Mutations in a minibinder against a Nudix hydrolase domain-containing protein

The target was a Nudix hydrolase domain-containing protein.

Target sequence: MKRINYNDEDILDHHGVAAVIKNENGEILIQEHTKYGFWTIPVGKVKNGQDIFDGLRQEIREECNIKIEKADEIKFKKYTYNRAGNSVTVSSHLFEVKKYSGVVKNNEPEKHKQQIFLPLEKIKQLPYLSDLTLLYLDILGFKETRISLI

Starting binder sequence: SEEEARKRAELKELLEELTDLVEERPGESVAERAERMRQTLAVAKRIVEILRSMDVPPATLRELESLYEIAKQSYLSRFFMAMFNNALVDYLEQ

Predicted structure:
């Protein structure tokens, strides 16, 4: 029997935020991950103790170059897993951005090789979507059976 | 018992399969990785089904179930399956 080595740093920060950001035509901002090849609405990590909305604003400014002025949380998802006698919580906060200022720019081109606005119909046709993007599709009534690749 | 011994032997076979599926594979395409992760989760599902039919410590079952469920829902599926693999090794080495 063999144990598998993995990097714990990738899982220590389990408080995630995601943002649905639309342009004037109702197209949704979506990004192709350079390393893993999946498409995702903008996502980020919130530090322990940081206000969730402040975390959202910070991550979106860093990734997308815009300032969120108003957003509504449309879904909260919390899972707890157990490892070696410890209970670890993963939480995900999905926001719909209602108002923002600035011009969208891909500030992290090494992480996301594309950052574009797509209509919902095109997003539904993308073969590999992040779990938070799939959550948004589920909220809109499009149940998906695709799994996250990572 | 003979039934428990048979189930533990089946778990060891499935664990070998799981370990092979979870290992990194350089040069793998996105489509190949998606299929491999689908297969990984299928093997993990079978393992959990067997564990539910056994008299395992509740904490052990909760740990393995929780890792399987979060792997199904997370973009970090390989990570959670690596943890699942190692937790099953911990149980079977007892």
């Amino acid at each position: 029997m063999k144990r598998i080595n993995y990097n714990d740093e990738d899982i220590l920060d389990h408080h995630g935020v995601a943002a649905v950001i639309k342009n004037e035509n109702g197209e949704i901002l979506i990004q192709e991950h350079t390393k893993y090849g999946f498409w995702t609405i903008p996502v980020g990590k919130v530090k322990n103790g940081q206000d969730i909305f402040d975390g959202l604003r910070q991550e979106i400014r860093e990734e997308c170059n815009i300032k969120i002025e108003k957003a509504d949380e449309i879904k909260f998802k919390k899972y707890t897993y157990n490892r070696a006698g410890n209970s670890v919580t993963v939480s995900s906060h999905l926001f719909e951005v209602k108002k923002y200022s600035g011009v969208v720019k891909n500030n992290e081109p090494e992480k996301h090789k594309q950052q574009i606005f797509l209509p919902l119909e095109k997003i539904k046709q993308l073969p590999y979507l992040s779990d938070l993007t799939l959550l948004y599709l589920d909220i809109l009534g499009f149940k998906e059976t695709r799994i996250s690749l990572i | 018992s003979e039934e428990e011994a048979r189930k533990r032997a089946e778990l060891k076979e499935l664990l070998e399969e799981l370990t092979d599926l979870v290992e990194e594979r350089p040069g793998e395409s996105v489509a190949e990785r998606a299929e491999r992760m689908r297969q990984t989760l299928a093997v993990a599902k079978r393992i959990v089904e067997i564990l539910r039919s056994m008299d395992v410590p509740p904490a052990t079952l909760r740990e393995l179930e929780s890792l399987y469920e979060i792997a199904k829902q997370s973009y970090l599926s390989r990570f959670f399956m690596a943890m699942f693999n190692n937790a099953l090794v911990d149980y079977l080495e007892q």

All structures and outcomes here were computed, and none was checked by experiment.

Round 1 took the starting binder as its template and made R38->L in helix 2, where the arginine had no consistent contact with the target. With this mutation, predicted association deteriorated sharply, and the template was kept. The variant could not be placed reliably on the target. No direct contact explained this, though the arginine may have supported the binder's own fold.

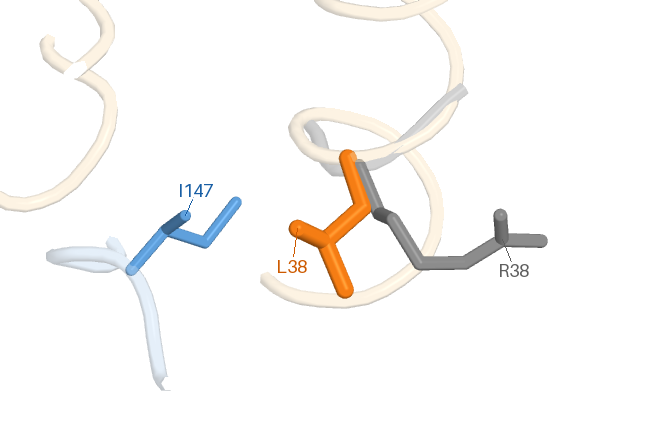
R38->L overlaid on the template's pose near target I147, with the old side chain in gray, the new one in orange and target residues in blue. In every panel, a dashed line is a polar contact in that particular model; some don't hold up in repeat predictions, and the text doesn't count them.

Round 2 made V30->F in helix 2, where the valine rested against target Y128. The predicted effect on binding was about neutral, so valine stayed. The phenylalanine still met Y128 and also reached target G37, suggesting room for a larger hydrophobic group but little to gain from it.

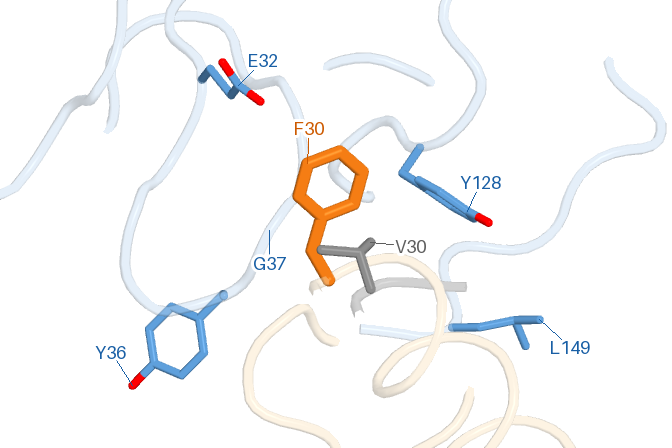
V30->F with target Y36, G37, Y128 and L149.

Round 3 changed the binder by E23->A/A82->R. E23, in a loop, grazed target I4, while A82 in helix 4 sat against target I4 and Y6. The computed outcome was a decline in binding, and the pair was dropped. A23 made no lasting contact, and R82 kept I4 but lost Y6. Farther away, binder E63 let go of target R83 and A84. A long, charged arginine may have fitted the alanine's spot poorly, but neither mutation was tested alone.

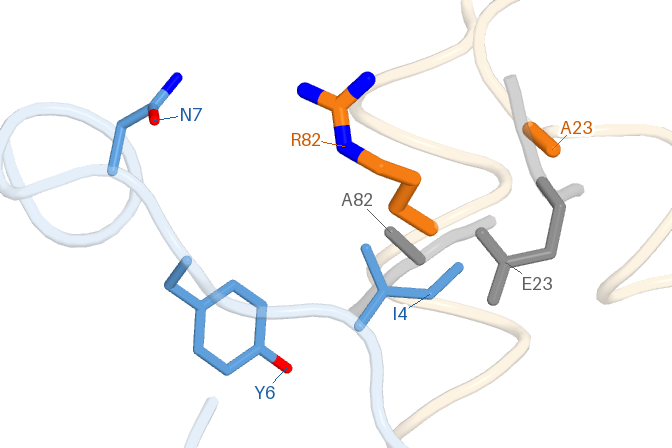
E23->A/A82->R with target I4, Y6 and N7.

Round 4 made Y75->D in the loop between helices 3 and 4, where the tyrosine lay against target D131. Modelled association improved, and the variant became the template. D75 touched target F38 and D131, hydrogen bonded with D131, and formed a backbone-to-backbone hydrogen bond with target I150. Its binder neighbor L76 gained contacts with target I11 and H14. Two nearby aspartates would normally repel, so the likely explanation was that the smaller residue let the loop settle into hydrogen bonds that outweighed this cost.

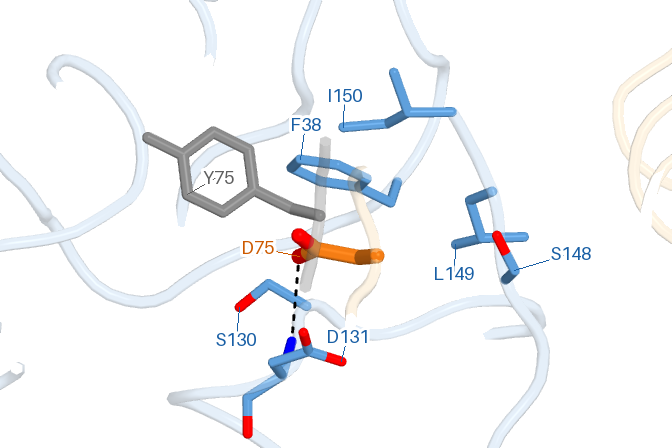
Y75->D with target F38, S130, D131 and S148 to I150.

Round 5 made E63->V/E93->W. E63 in helix 3 lay along target N82 and R83 and hydrogen bonded to the backbone of target A84. E93 in helix 4 touched target M1 and formed a salt bridge with target R3. The predicted effect on binding was strongly unfavorable, and the template stood. No dependable bound arrangement emerged. Removing both carboxylates from beside target arginines was a plausible cause, though the share of each was unknown.

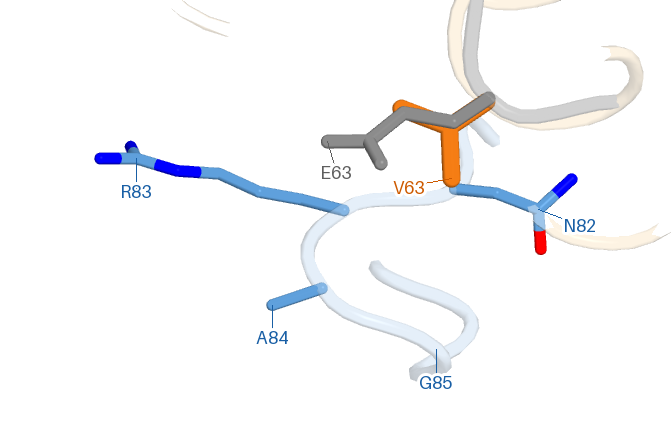
E63->V overlaid on the template's pose, with target N82, R83, A84 and G85.

Round 6 introduced N86->Y in helix 4. The asparagine had touched target R3 and hydrogen bonded to the backbone of target I4. The outcome was a steep decline in predicted binding, and the mutation was discarded. The binder no longer had a well-defined position on the target. A bulky tyrosine probably could neither reproduce the amide's hydrogen bond nor fit so close to the target's main chain.

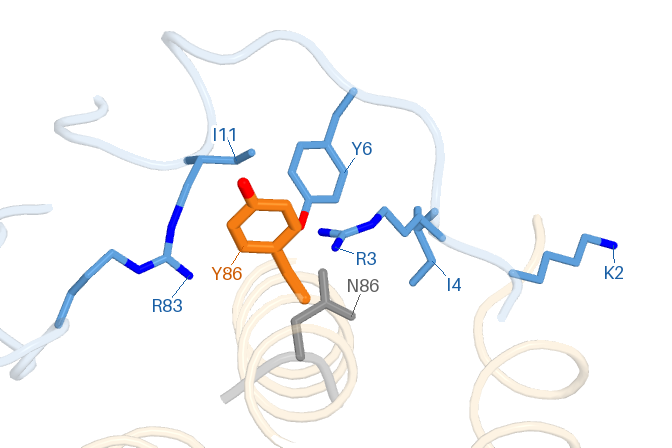
N86->Y with target K2, R3, I4 and Y6.

Round 7 made F79->V/N85->E, both in helix 4. F79 had contacted target Y6, N7, D8 and I11, while N85 touched target I4 and hydrogen bonded to the backbone of target K2. With this pair, computed association deteriorated greatly, and the template was unchanged. The complex was too uncertain to show new contacts. The short, branched valine may have lacked reach or suited the helix poorly, and glutamate may have lost the amide's hydrogen bond.

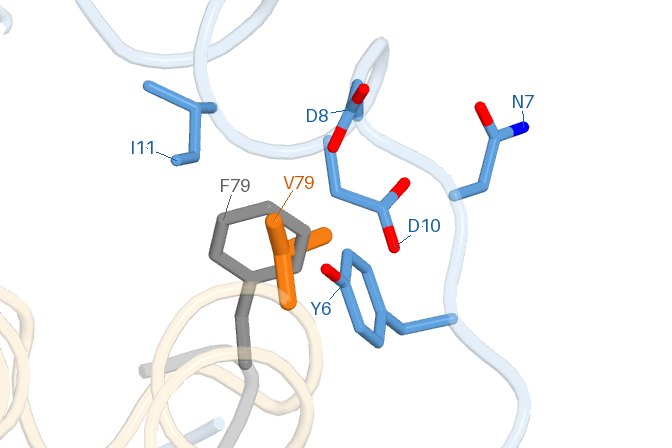
F79->V overlaid on the template's pose, with target Y6, N7, D8, D10 and I11.

Round 8 made V30->K/F79->L. V30 rested on target G37 and Y128, and F79 on target Y6, N7, D8 and I11. The modelled effect on binding was very unfavorable, so the pair was not kept. No trustworthy placement was found. A charge at the hydrophobic contact of position 30 could have been costly, but this round could not separate that from the change at 79.

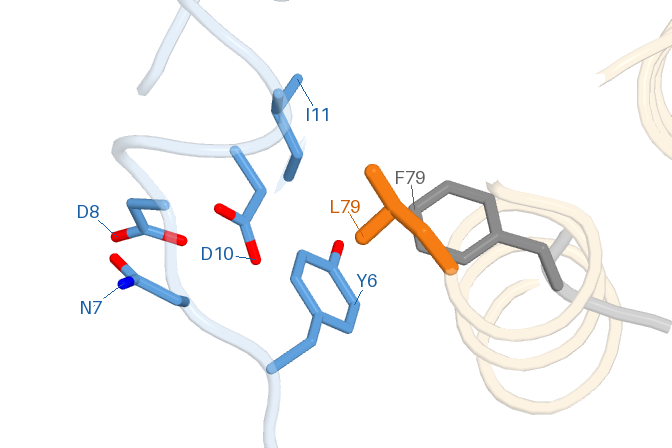
F79->L with target Y6, N7, D8, D10 and I11.

Round 9 changed the binder by A31->G/R62->E. A31 in helix 2 only brushed target Y128, as R62 in helix 3 did target N82. The result was a large decline in predicted binding, and the template stayed. The variant had no clear binding mode, which such light contacts did not explain. Glycine may have destabilized its helix, or the charge reversal may have upset the local electrostatics.

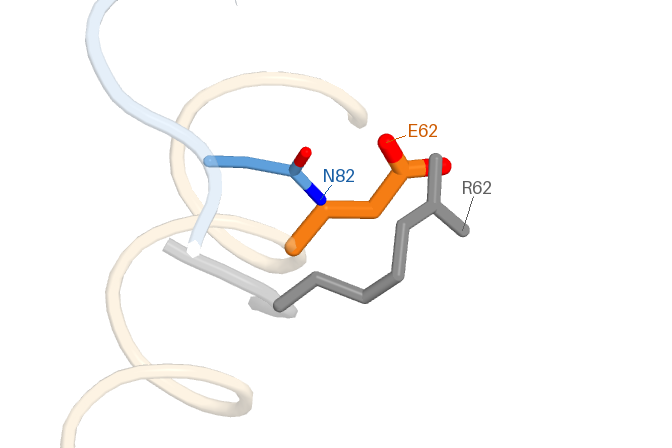
R62->E with target N82.

Round 10 made I70->V/R78->L. I70 in helix 3 lay against target Y79 and Y81, and R78 in helix 4 touched target I150 and shared a backbone hydrogen bond with it. Predicted association deteriorated, and neither mutation was retained. V70 still met both tyrosines, but L78 had no stable target contact. The binder shifted, parting its T19 from target I4 and its V30 from target Y128. This hinted at position 78 as the cause without isolating it.

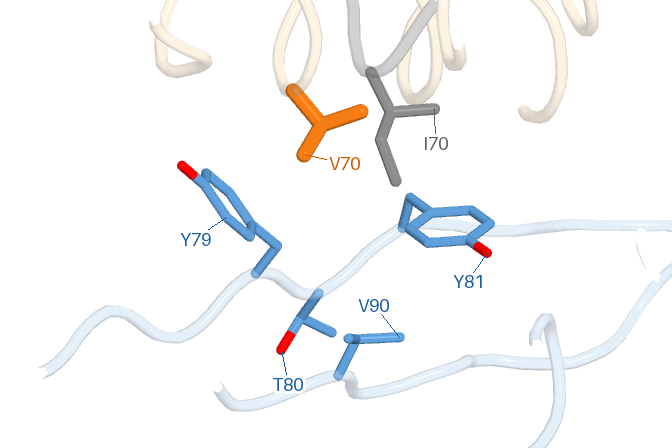
I70->V with target Y79, T80, Y81 and V90.

Round 11 made R33->W/E63->Y. R33 in helix 2 hydrogen bonded to the backbones of target Y36 and L149 and touched target I150, while E63 engaged target N82, R83 and A84. The computed effect on binding was heavily unfavorable, leaving the template in place. The variant could not be positioned with any certainty. Either large ring may have crowded the interface or removed useful polar contacts. As in round 5, E63 was replaced alongside another residue, so its role remained an inference.

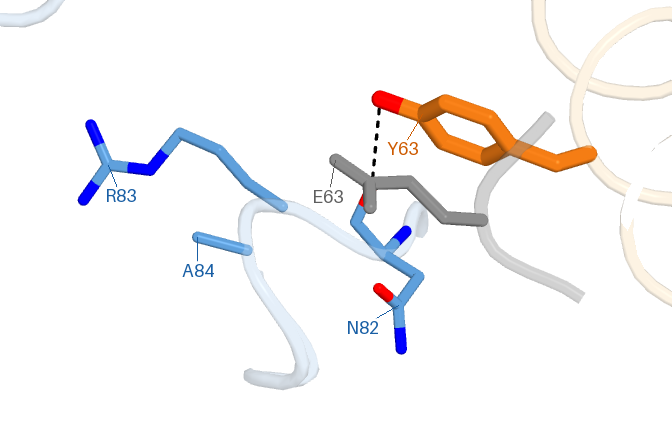
E63->Y with target N82, R83 and A84.

Round 12 introduced A34->H/M37->I in helix 2. A34 had only marginal contact with target I147 and S148, and M37 with S148. The outcome was an improvement in predicted binding, and both mutations entered the template. H34 lay against target Y128, S148 and L149 and hydrogen bonded to the backbone of I147, while I37 met target L149 and I150. Binder R33 lost its hydrogen bonds to the target backbone. Fuller packing around the target's C-terminal tail probably more than compensated, with the credit belonging to the pair.

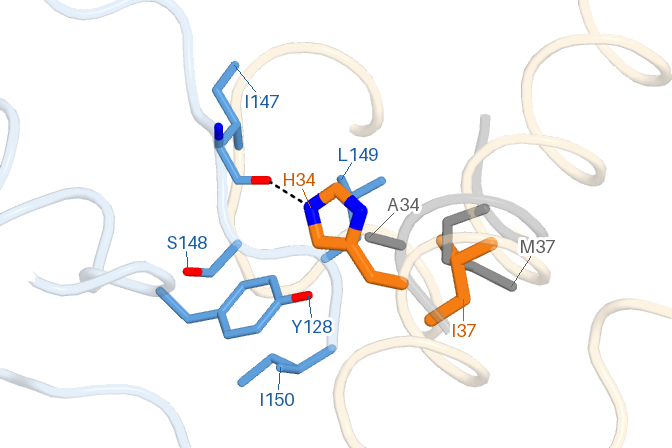
A34->H/M37->I with target Y128 and I147 to I150.

Round 13 made I70->A/L76->H. I70 contacted target Y79 and Y81, and the loop residue L76 contacted target I11, H14, H15 and I150. With these mutations, modelled association improved, and the variant became the template. A70 kept only Y79, and H76 kept I11 and I150. However, binder Q73 gained contact with target Y79 and a backbone hydrogen bond to target K77, and binder D75 bonded to target S148, although binder H34 lost its bond to target I147. The pair may have let the end of helix 3 and the following loop seat more closely.

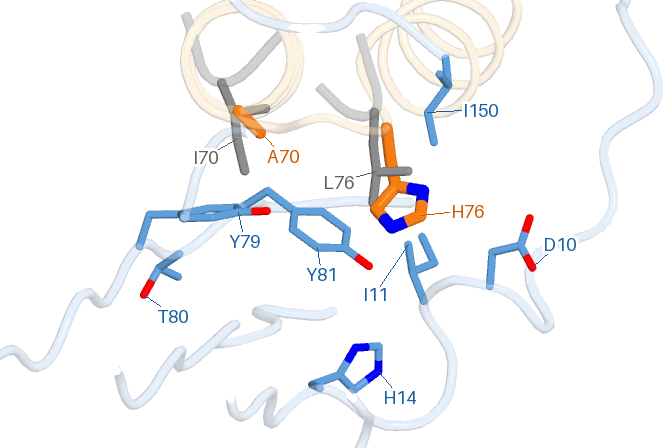
I70->A/L76->H with target I11, H14, Y79, Y81 and I150.

Round 14 made F79->L alone, in a template where the phenylalanine touched only target Y6. The predicted effect on binding was favorable, and the leucine was carried forward. L79 reached target Y6, D8 and I11. Binder F80 gained target I11, binder M83 traded target R83 for D8, and binder S74 hydrogen bonded to target Y79. Leucine apparently fitted this surface better than the rigid ring. That cast suspicion on V30->K in round 8, although the template had since changed.

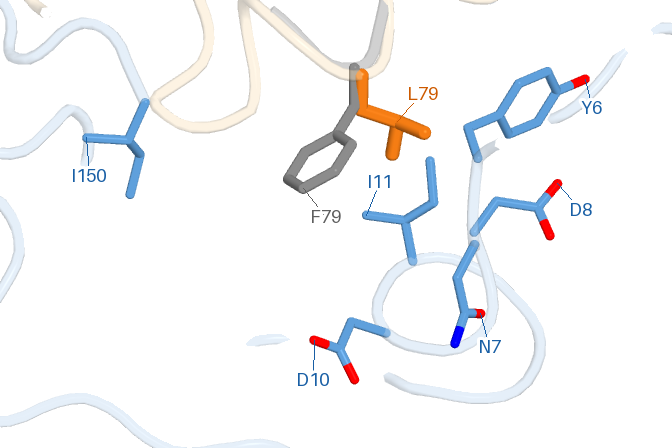
F79->L with target Y6, D8, I11 and I150.

Round 15 changed the binder by S66->L/A82->V. S66 in helix 3 touched target Y81 and hydrogen bonded to the backbone of target N82, and A82 sat on target I4 and Y6. The computed outcome was a decline in binding, and the template was kept. V82 held the alanine's contacts, but L66 made no persistent ones, and binder E63 lost its packing against target N82 and R83. Removing the serine hydroxyl may have loosened this stretch, though extra bulk at binder position 82 could also have contributed.

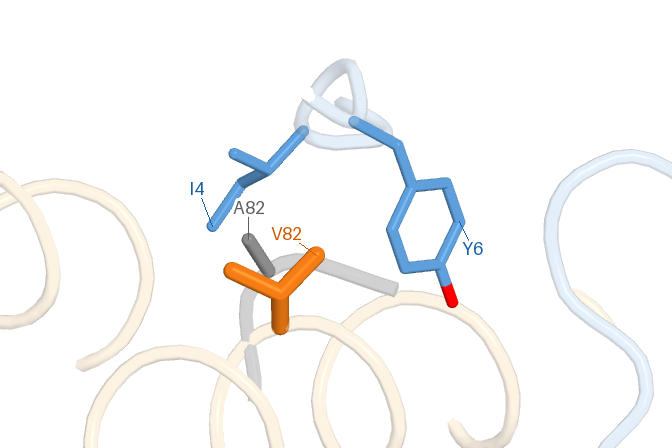
A82->V with target I4 and Y6.

Round 16 made D75->Y/F80->L. D75 touched target S130 and hydrogen bonded with target D131, S148 and I150, while F80 in helix 4 bridged target I11, Y79 and Y81. Predicted association deteriorated severely, and the pair was rejected. Y75 still touched D131 and I150 but made none of those hydrogen bonds. L80 reached only Y81, and binder L79 lost target D8 and I11. A cost from restoring tyrosine agreed with round 4, and the smaller side chain at 80 may have added to it.

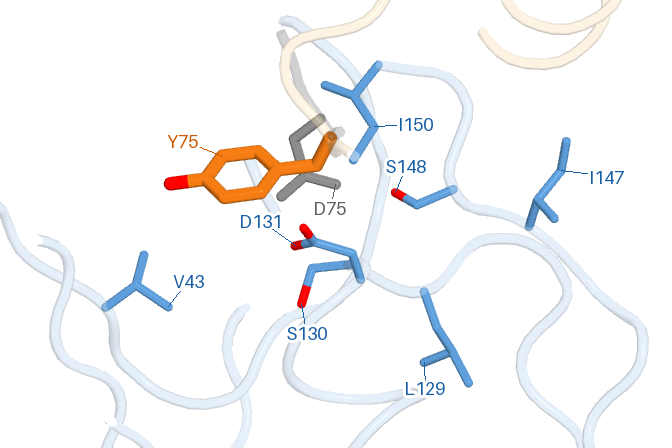
D75->Y with target S130, D131, S148 and I150.

The best design was the template from round 14, carrying A34->H/M37->I/I70->A/Y75->D/L76->H/F79->L. It was predicted to bind far better than the starting binder, with a confidently modelled interface.

Final binder sequence: SEEEARKRAELKELLEELTDLVEERPGESVAERHERIRQTLAVAKRIVEILRSMDVPPATLRELESLYEAAKQSDHSRLFMAMFNNALVDYLEQ

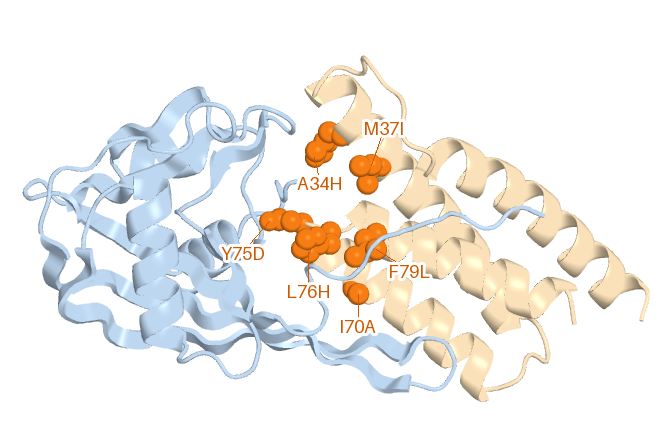
The final complex, with the target in pale blue, the binder in pale orange and side chains that differ from the start as orange spheres.

Overall, the predictions favored a binder that combined close packing with hydrogen bonds to the target's backbone. Along the target's N-terminal segment, they favored leucine at binder position 79 and asparagine at 86, each supported by a single mutation. The best design also kept a small A82, an amide at N85, and acidic D90 and E93 facing target R3. Near target D131 and the C-terminal tail, aspartate was preferred to tyrosine at binder position 75 despite the like charge, and binder H34 and I37 together supplied packing. Along target Y79 to A84, the favored binder residues were an acidic E63, a small polar S66, an aromatic F80, and A70 combined with H76 in the loop, all on the evidence of paired mutations.

The predictions argued against replacing binder D75 or N86 with a large ring and, less directly, against hydrophobic replacements for E63, S66 or E93, a lysine at 30, or added bulk at 82. They also gave reason for caution where contacts were faint or absent, since both R38->L and A31->G/R62->E sharply reduced predicted binding.